# Mutating a minibinder against a Pleomorphomonas GST N-terminal domain-containing protein

The target is a GST N-terminal domain-containing protein from Pleomorphomonas.

Target sequence: MSLISENPVLFVKHGCPFCLKVRLYLLEAGLIDTVTLRESRSPEEEDAMKAELSPHLAKVSYPTLRLGDTYMTESDDIIAHFVKEGGPAPAQLPTFQAYVDGPFKQLLALYKENAELKQGA

Starting binder: SSKELRKMMKEVLNAMVESPSAFKKKLKELVKKLKEEVPSEEMKKFFEEKGEDFYDYYKNGDFDKSLDAFEEFDEKFMEFLEELEKNN

This is the structural model for those sequences.
């Protein structure tokens, strides 16, 4: 008889571009079904997720990956975990690269420009 | 010096586009330098806490709140630079 181990749990906030970065990696890598996805879609769900995570994190953030009894934050660290476990290198994933090098980078550039305008205001 | 601090702030803003880890690193370096140069413990705590807010909201994709934290940080940063530039 084999024991079925619990899937890693990925906690995400709806609309978060760093969360989308991890989800897109897992989807294109063929790994999305190896995680249980927990997404905040309402204030009630967000409150419930914060209550679950707050005992384990100094500050609740998204995305967060639960691995058994441990919790990992930072989207790039989460992706690196799956690469280390045998997932494809992100460079091998053209749709992932198109997002990271395209709209994701453009969003961050607009964010920087907004910060610079506030310095000038 | 005022010149060095201005350069470090430009590096922080440039790193925001590069990656979260680069941004965090450059911001921590700026905060460390500010803590060495500001005279009061109150101001050291301010830059540390507001810097953490700036980064934490950024990595969560809450860019409006991140920009608010940055605006508060930058206001005090510029006030301090003006004080440094007074030679008498």
């Amino acid at each position: 008889m084999s024991l079925i181990s619990e899937n890693p749990v990925l906690f995400v906030k709806h609309g978060c571009p760093f969360c989308l970065k991890v989800r897109l990696y897992l989807l294109e890598a063929g790994l999305i079904d190896t995680v249980t996805l927990r997404e905040s879609r309402s204030p009630e769900e967000e409150d419930a997720m914060k209550a679950e995570l707050s005992p384990h994190l100094a500050k609740v953030s998204y995305p967060t990956l639960r691995l058994g009894d441990t919790y990992m934050t930072e989207s790039d660290d989460i992706i690196a975990h799956f690469v280390k476990e045998g997932g494809p290198a992100p460079a091998q994933l053209p749709t992932f690269q198109a997002y990271v090098d395209g709209p994701f980078k453009q969003l961050l550039a607009l964010y920087k420009e907004n910060a610079e305008l506030k310095q000038g205001a | 010096s005022s010149k060095e601090l201005r350069k470090m702030m430009k590096e922080v803003l440039n790193a925001m586009v590069e990656s979260p880890s680069a941004f965090k690193k450059k911001l921590k370096e700026l905060v460390k330098k500010l803590k060495e140069e500001v005279p009061s413990e109150e101001m050291k705590k301010f830059f540390e806490e507001k810097g953490e807010d700036f980064y934490d909201y950024y990595k969560n994709g809450d860019f409006d709140k991140s920009l608010d934290a940055f605006e508060e940080f930058d206001e005090k940063f510029m006030e301090f630079l003006e004080e440094l530039e007074k030679n008498n």

Every structure and outcome here comes from computation, not from measured binding.

## Round 1: What does N to D at binder position 14 do?

Prediction: The mutation is expected to enhance affinity. In the binder's first helix, N14 hydrogen-bonds to target K112, and D14 turns that contact into a salt bridge. Aspartate is about the same size as asparagine, so the gain probably comes from placing a negative charge beside the lysine. This becomes the working design.

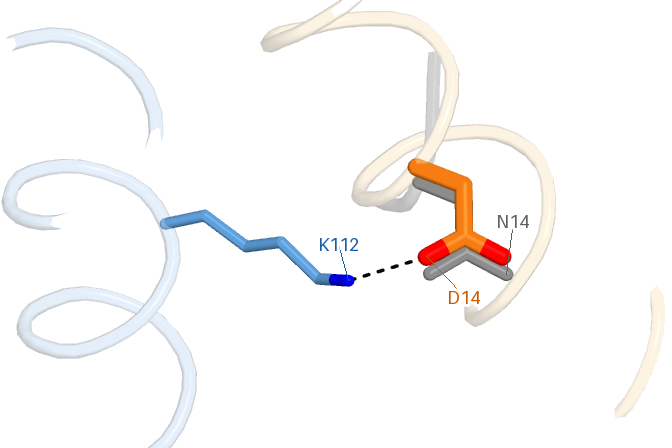
N to D at position 14 beside target K112, with the old side chain gray, the new one orange and target residues blue. The close-ups each come from a single predicted structure, whose polar contacts are dashed; the discussion ignores those that don't recur across predictions.

## Round 2: What about D to F at position 14 and D to L at position 64?

Prediction: The pair is predicted to be strongly deleterious, and no reliable binding pose emerges. Phenylalanine cannot keep the salt bridge to target K112, while binder D64, in helix 4, has no steady contact to lose. Position 14 is the likelier cause, though it is not tested alone. The working design stays.

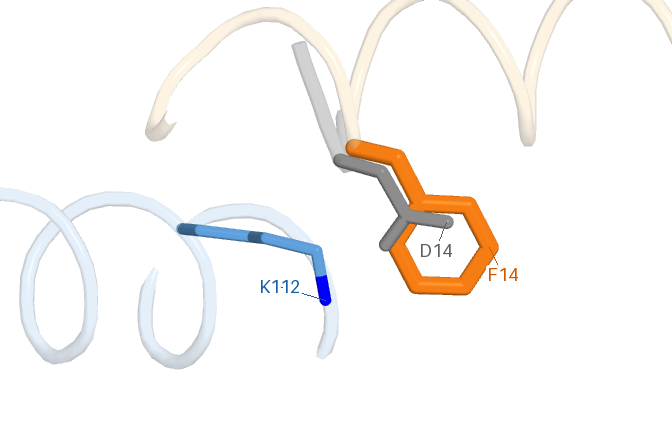
D to F at position 14, with target K112.

## Round 3: How do E to D at position 52 and F to Q at position 54 fare?

Prediction: Affinity is expected to improve. Neither helix 3 residue steadily touches the target beforehand, and afterwards Q54 only grazes target Y111. Elsewhere, binder M16 gains packing against target A115, while binder F63 loses contact with target L108. The binder may settle a little differently, but these shifts do not clearly explain the gain. Both mutations join the working design.

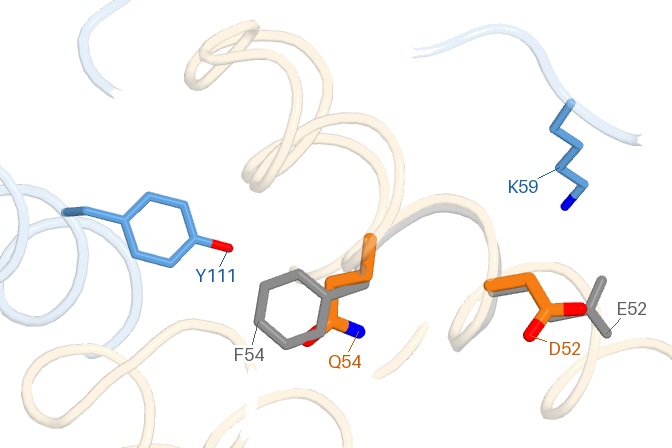
F to Q at position 54 and E to D at position 52, with target K59 and Y111.

## Round 4: What follows from Y to Q at position 55 and F to K at position 70?

Prediction: This combination is predicted to be very damaging, leaving the binder's placement uncertain. In the working design, Y55 in helix 3 hydrogen-bonds to and lies against target E74, and F70 in helix 4 rests on target A115 and Q119. Flexible polar side chains may replace those rings poorly, and lysine adds positive charge near target K118. Neither is kept.

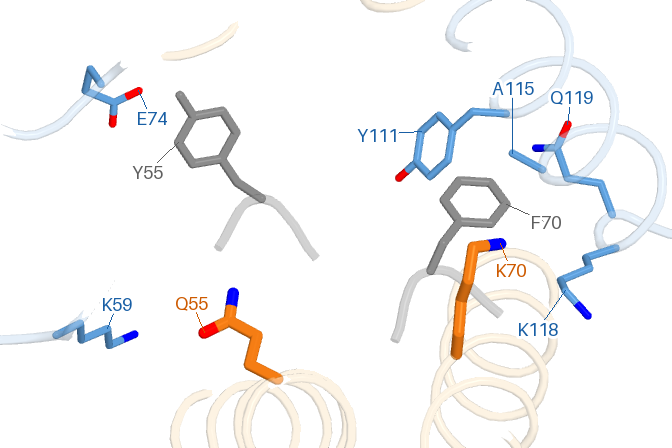
F to K at position 70 and Y to Q at position 55, overlaid on the earlier pose near target K59, E74, A115 and Q119.

## Round 5: And F to K at position 23 with D to E at position 56?

Prediction: A large drop in affinity is expected, with no dependable model of the complex. Binder D56, in helix 3, forms a salt bridge with target K59; glutamate keeps the charge but reaches farther. F23, in helix 2, only brushes target Y111 and may matter more to the binder's own fold. Either could be responsible, and both are dropped.

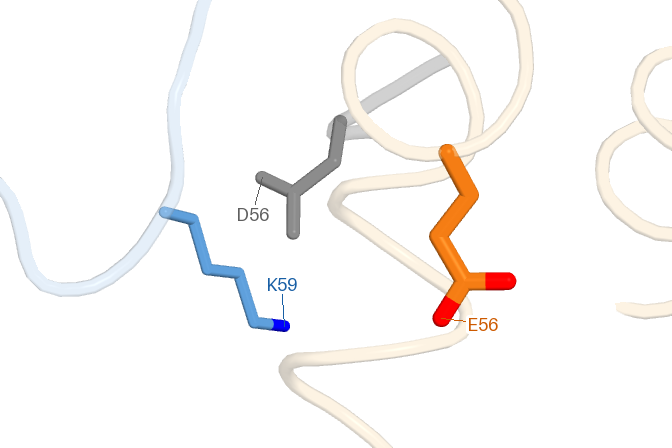
D to E at position 56, overlaid on the earlier pose with target K59.

## Round 6: What do M to Y at position 16 and F to E at position 70 bring?

Prediction: Together they are predicted to be highly deleterious. Binder M16, in helix 1, nestles against target Y111, K112 and A115, where a rigid tyrosine may not fit. Glutamate removes the F70 ring from the same target helix, and the variant finds no convincing pose. Both charges tried at position 70 accompany losses, hinting that it needs a nonpolar surface. The working design is unchanged.

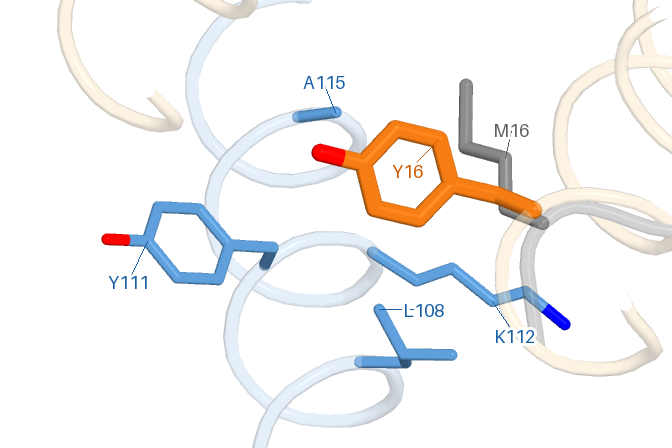
M to Y at position 16, with target L108, Y111, K112 and A115.

## Round 7: How does the binder take V to E at position 17 and G to A at position 61?

Prediction: These mutations are expected to reduce affinity sharply, and the docking becomes unreliable. Binder V17, in helix 1, sits against target K105, A109 and K112, with a backbone hydrogen bond to K105. Glutamate might seem to suit the lysines, but valine may be using their nonpolar stems. Loop residue G61 skims target C16, P17 and F18, where even an added methyl could crowd. Both are discarded.

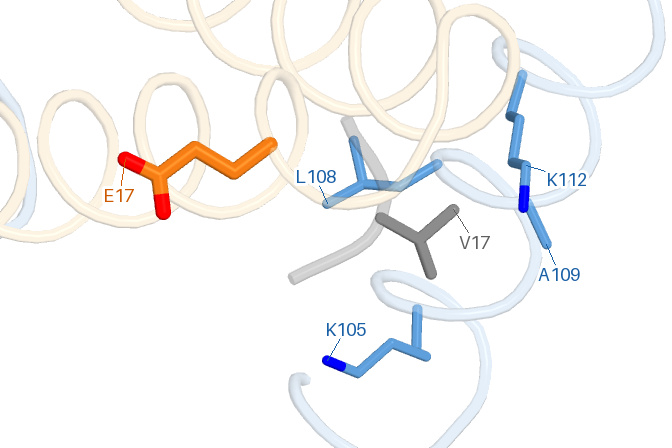
V to E at position 17, overlaid on the earlier pose with target K105, L108, A109 and K112.

## Round 8: What happens with E to R at position 18 and P to S at position 20?

Prediction: The variant is predicted to be severely damaging, with no trustworthy pose. Binder E18, in helix 1, has a backbone hydrogen bond with target K105, and arginine would put like charges close together. Binder P20, in helix 2, leans on target F18; serine offers that ring less nonpolar surface and loosens the backbone. Neither is carried forward.

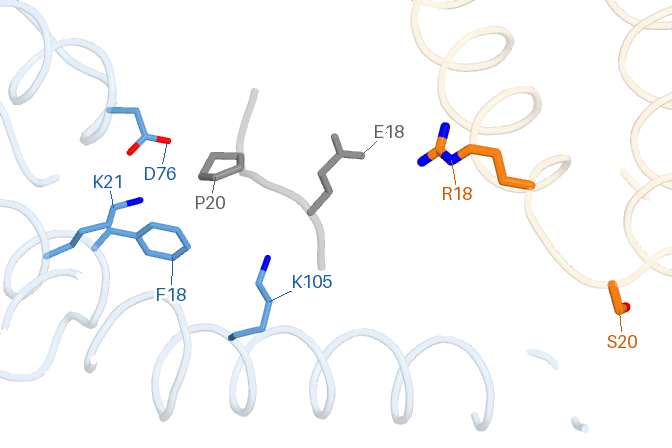
E to R at position 18 and P to S at position 20, overlaid on the earlier pose with target F18, K21, D76 and K105.

## Round 9: What comes of Y to F at position 55 and F to P at position 70?

Prediction: Affinity is expected to fall steeply, and the complex cannot be modelled with confidence. Phenylalanine keeps the ring at binder position 55 but lacks the hydroxyl for hydrogen bonding to target E74. Proline removes the ring facing target A115 and Q119 and may distort helix 4, so this round cannot tell us what the hydroxyl alone is worth. Both are set aside.

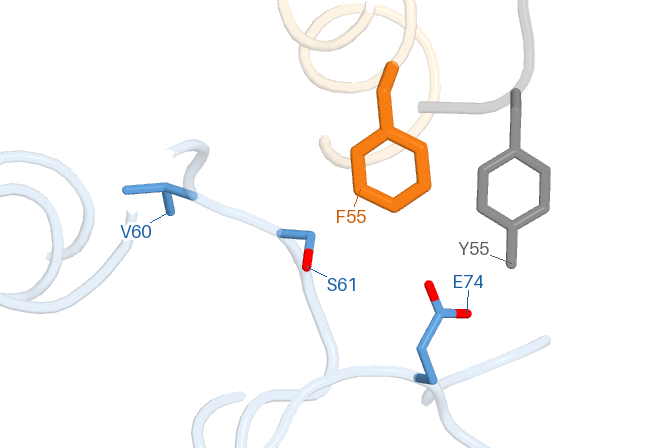
Y to F at position 55, overlaid on the earlier pose with target V60, S61 and E74.

## Round 10: What about E to L at position 18 and S to D at position 66?

Prediction: A strongly deleterious effect is predicted, without a settled binding mode. Binder S66, in helix 4, tucks against target Y111 and hydrogen-bonds to it, so a larger, charged aspartate may be hard to accommodate. Leucine at position 18, like arginine earlier, removes a negative charge near target K105. The working design stands.

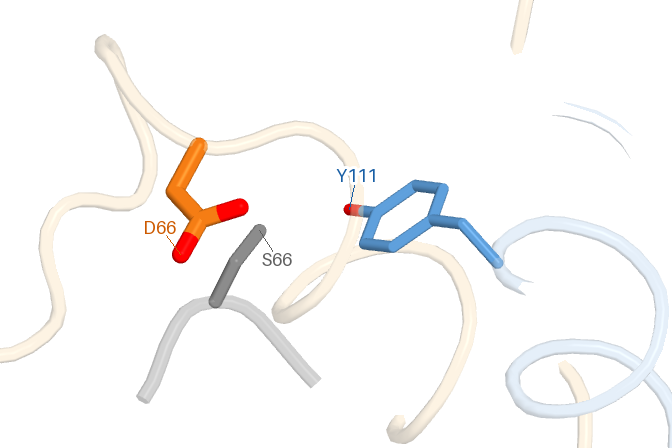
S to D at position 66, overlaid on the earlier pose with target Y111.

## Round 11: What does F to V at position 63 do?

Prediction: This mutation is expected to reduce affinity greatly. Binder F63, in helix 4, spans target P17, F18, L107 and Y111, whereas valine reaches only Y111. A backbone hydrogen bond between binder N60 and target K13 also disappears. Both side chains are hydrophobic, so this patch apparently needs the size and reach of the ring. F63 stays.

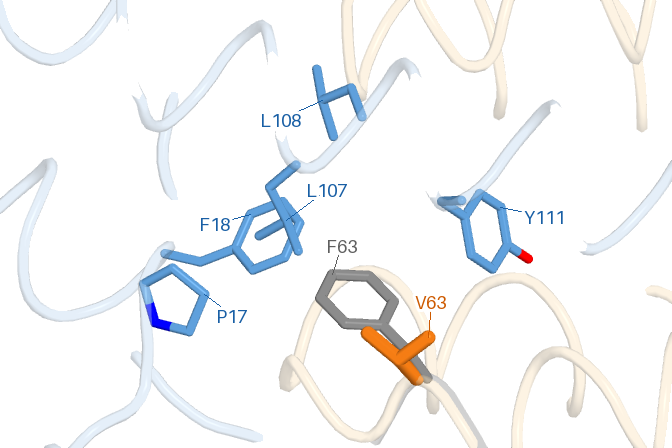
F to V at position 63, with target P17, F18, L107, L108 and Y111.

## Round 12: How do E to A at position 37 and K to E at position 65 fare?

Prediction: The pair is predicted to be beneficial. Binder positions 37, in helix 2, and 65, in helix 4, have no steady target contact before or after, so contacts do not explain the result. Alanine's preference for helices or a shift in surface charge might contribute. Both mutations enter the working design.

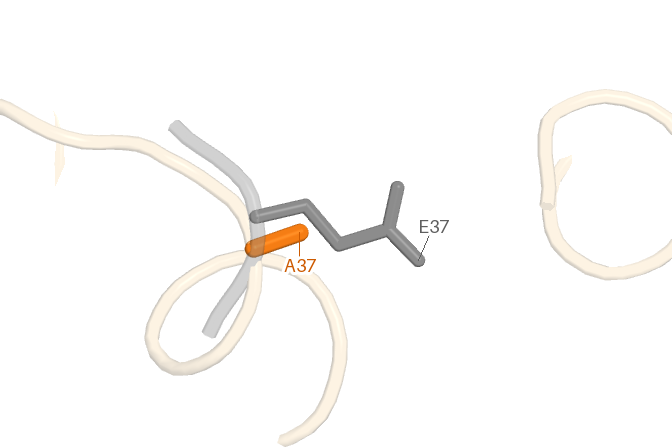
E to A at position 37, with no target residue close enough to draw.

## Round 13: What follows from D to E at position 14 and Y to W at position 58?

Prediction: A major loss of affinity is expected, and no credible pose remains. Glutamate preserves the charge facing target K112 but lengthens the side chain that makes the salt bridge. Binder Y58, in helix 3, fits among target F18, L108 and Y111, where tryptophan may be too bulky. The two effects cannot be separated, and neither mutation is kept.

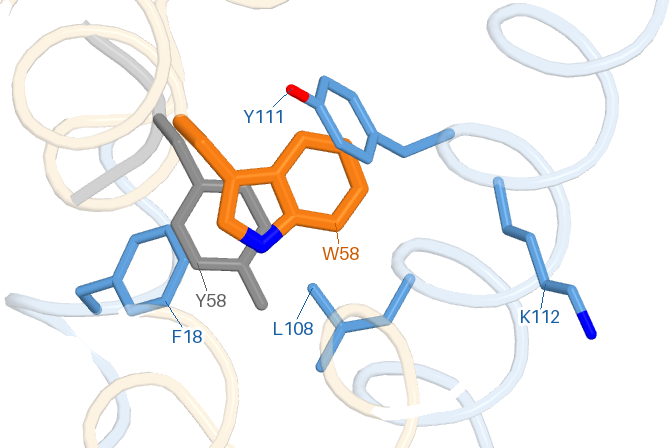
Y to W at position 58, overlaid on the earlier pose with target F18, L108, Y111 and K112.

## Round 14: And K to L at position 59 with D to W at position 62?

Prediction: These are predicted to be very damaging, leaving the binder without a well-defined position. Binder K59, in helix 3, forms a salt bridge with target E74, and binder D62, in the following loop, forms one with target K13. Hydrophobic replacements can make neither, which plausibly accounts for the loss. The working design keeps both charges.

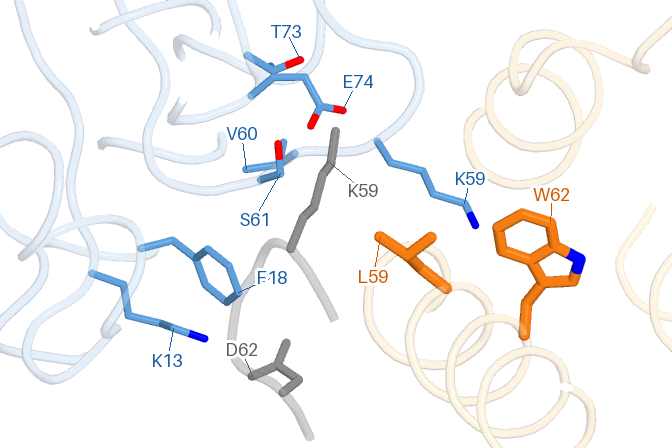
K to L at position 59 and D to W at position 62, overlaid on the earlier pose with target residues including K13, F18, S61 and E74.

## Round 15: What do D to Y at position 56 and G to L at position 61 bring?

Prediction: The combination is expected to reduce affinity heavily, and its pose is in doubt. Binder D56 lies against target K59, and tyrosine trades a complementary charge for bulk. Leucine, like alanine before it, adds a side chain where G61 passes close to target C16, P17 and F18. The loop may need glycine's small size or flexibility. Both are dropped.

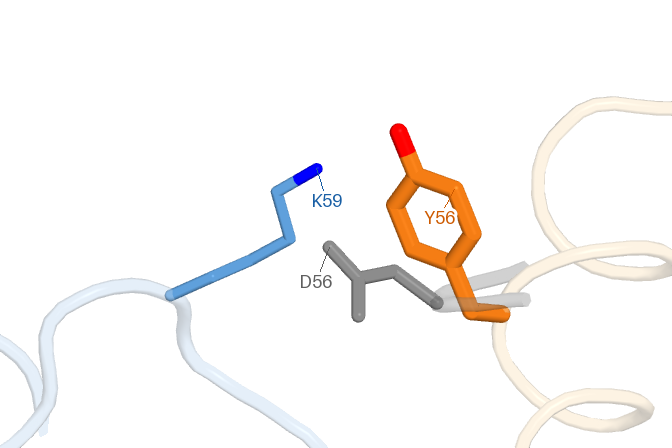
D to Y at position 56, with target K59.

## Round 16: What happens with M to L at position 16 and K to R at position 59?

Prediction: The outcome is predicted to be strongly deleterious, with no reliable arrangement of the two chains. Both swaps preserve chemistry but alter shape. Branched leucine, like tyrosine, may follow target Y111, K112 and A115 less well than flexible methionine, and arginine presents a broader charged group to target E74. The working design is retained.

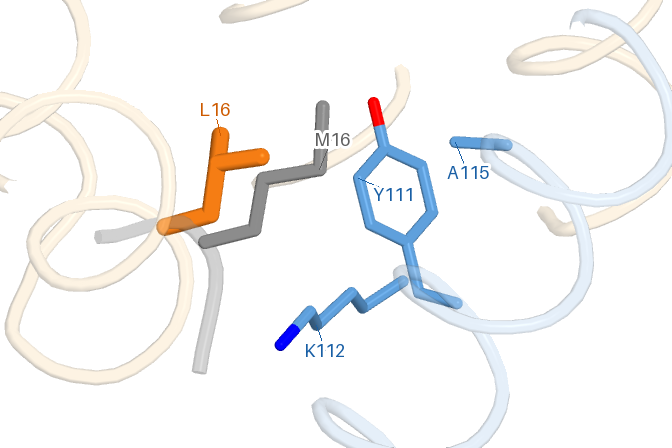
M to L at position 16, overlaid on the earlier pose with target Y111, K112 and A115.

## Round 17: What does K to N at position 24 do?

Prediction: Affinity is expected to drop substantially, and the model no longer places the binder with confidence. Binder K24, in helix 2, forms a salt bridge with target E74. Asparagine is shorter and neutral, and as the only mutation it points to a need for lysine's charge, reach or both. K24 stays.

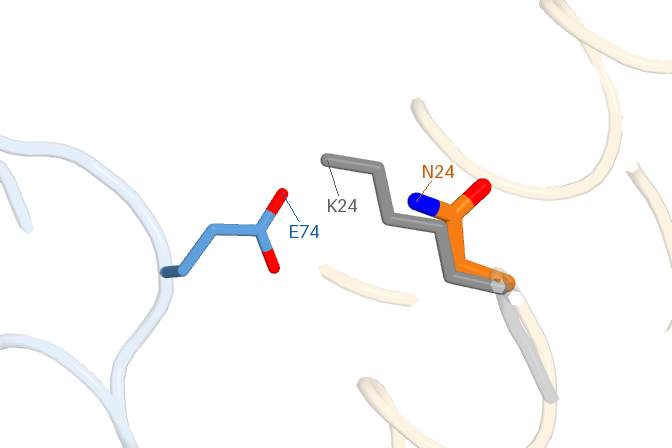
K to N at position 24, overlaid on the earlier pose with target E74.

## Round 18: What about D to T at position 53 and K to L at position 59?

Prediction: The pair is predicted to be highly damaging. In helix 3, T53 loses the salt bridge that D53 makes with target K59, and L59 rests on target S61 instead of pairing with E74. Binder Y55 stops packing against target E74, and binder N60 loses contacts with target K13 and S61. A new hydrogen bond from binder Q54 to target Y111 apparently cannot compensate. Neither mutation is kept.

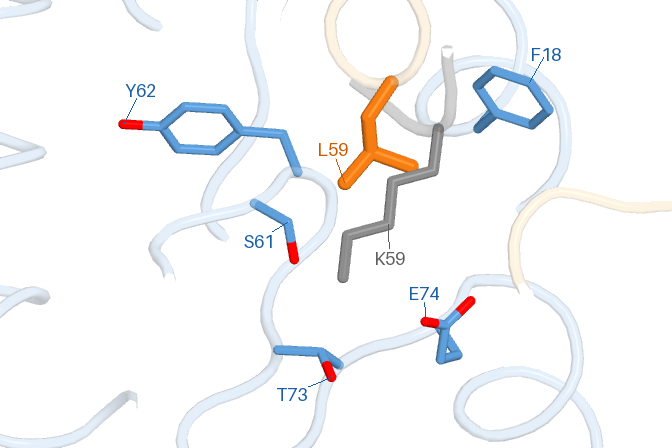
K to L at position 59, with target F18, S61, Y62, T73 and E74.

## The resulting design

The best design is the one from round 12, carrying N to D at position 14, E to A at 37, E to D at 52, F to Q at 54 and K to E at 65. It has a confidently modelled interface and is predicted to be far better than the start.

Final binder: SSKELRKMMKEVLDAMVESPSAFKKKLKELVKKLKEAVPSEEMKKFFEEKGDDQYDYYKNGDFDESLDAFEEFDEKFMEFLEELEKNN

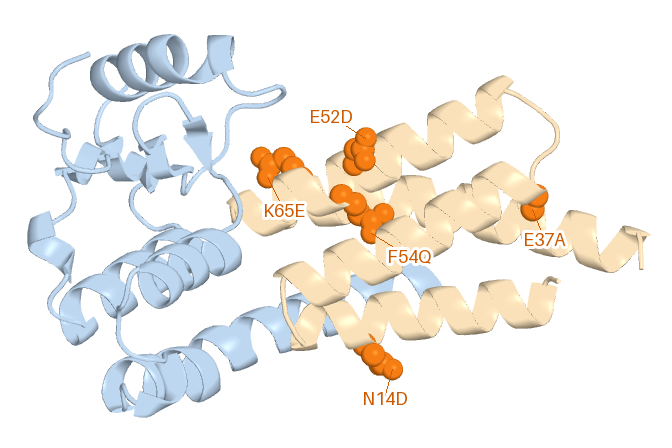
The final complex, with the target pale blue, the binder pale orange and side chains that differ from the start as orange spheres.

## What this target wants

The predictions favor an aromatic center: binder F63 and Y58 cover the hydrophobic patch around target F18 and Y111. Along the target helix carrying Y111, they favor keeping nonpolar M16, V17, L67 and F70, plus a small hydrogen-bonding S66.

Around that center, they favor complementary charges. Binder D14 pairs with target K112, D53 with target K59, D62 with K13 and E71 with K118. Target E74 takes the binder's lysines at 24 and 59 and a hydrogen bond from Y55.

Single mutations give the firmest evidence for aspartate at 14, lysine at 24 and a large ring at 63; the other preferences rest on paired mutations or modelled contacts. The predictions argue against shrinking F63, removing salt bridges, putting charges at nonpolar contacts, adding bulk at 58 or 61, and assuming that a similar side chain will fit an established contact.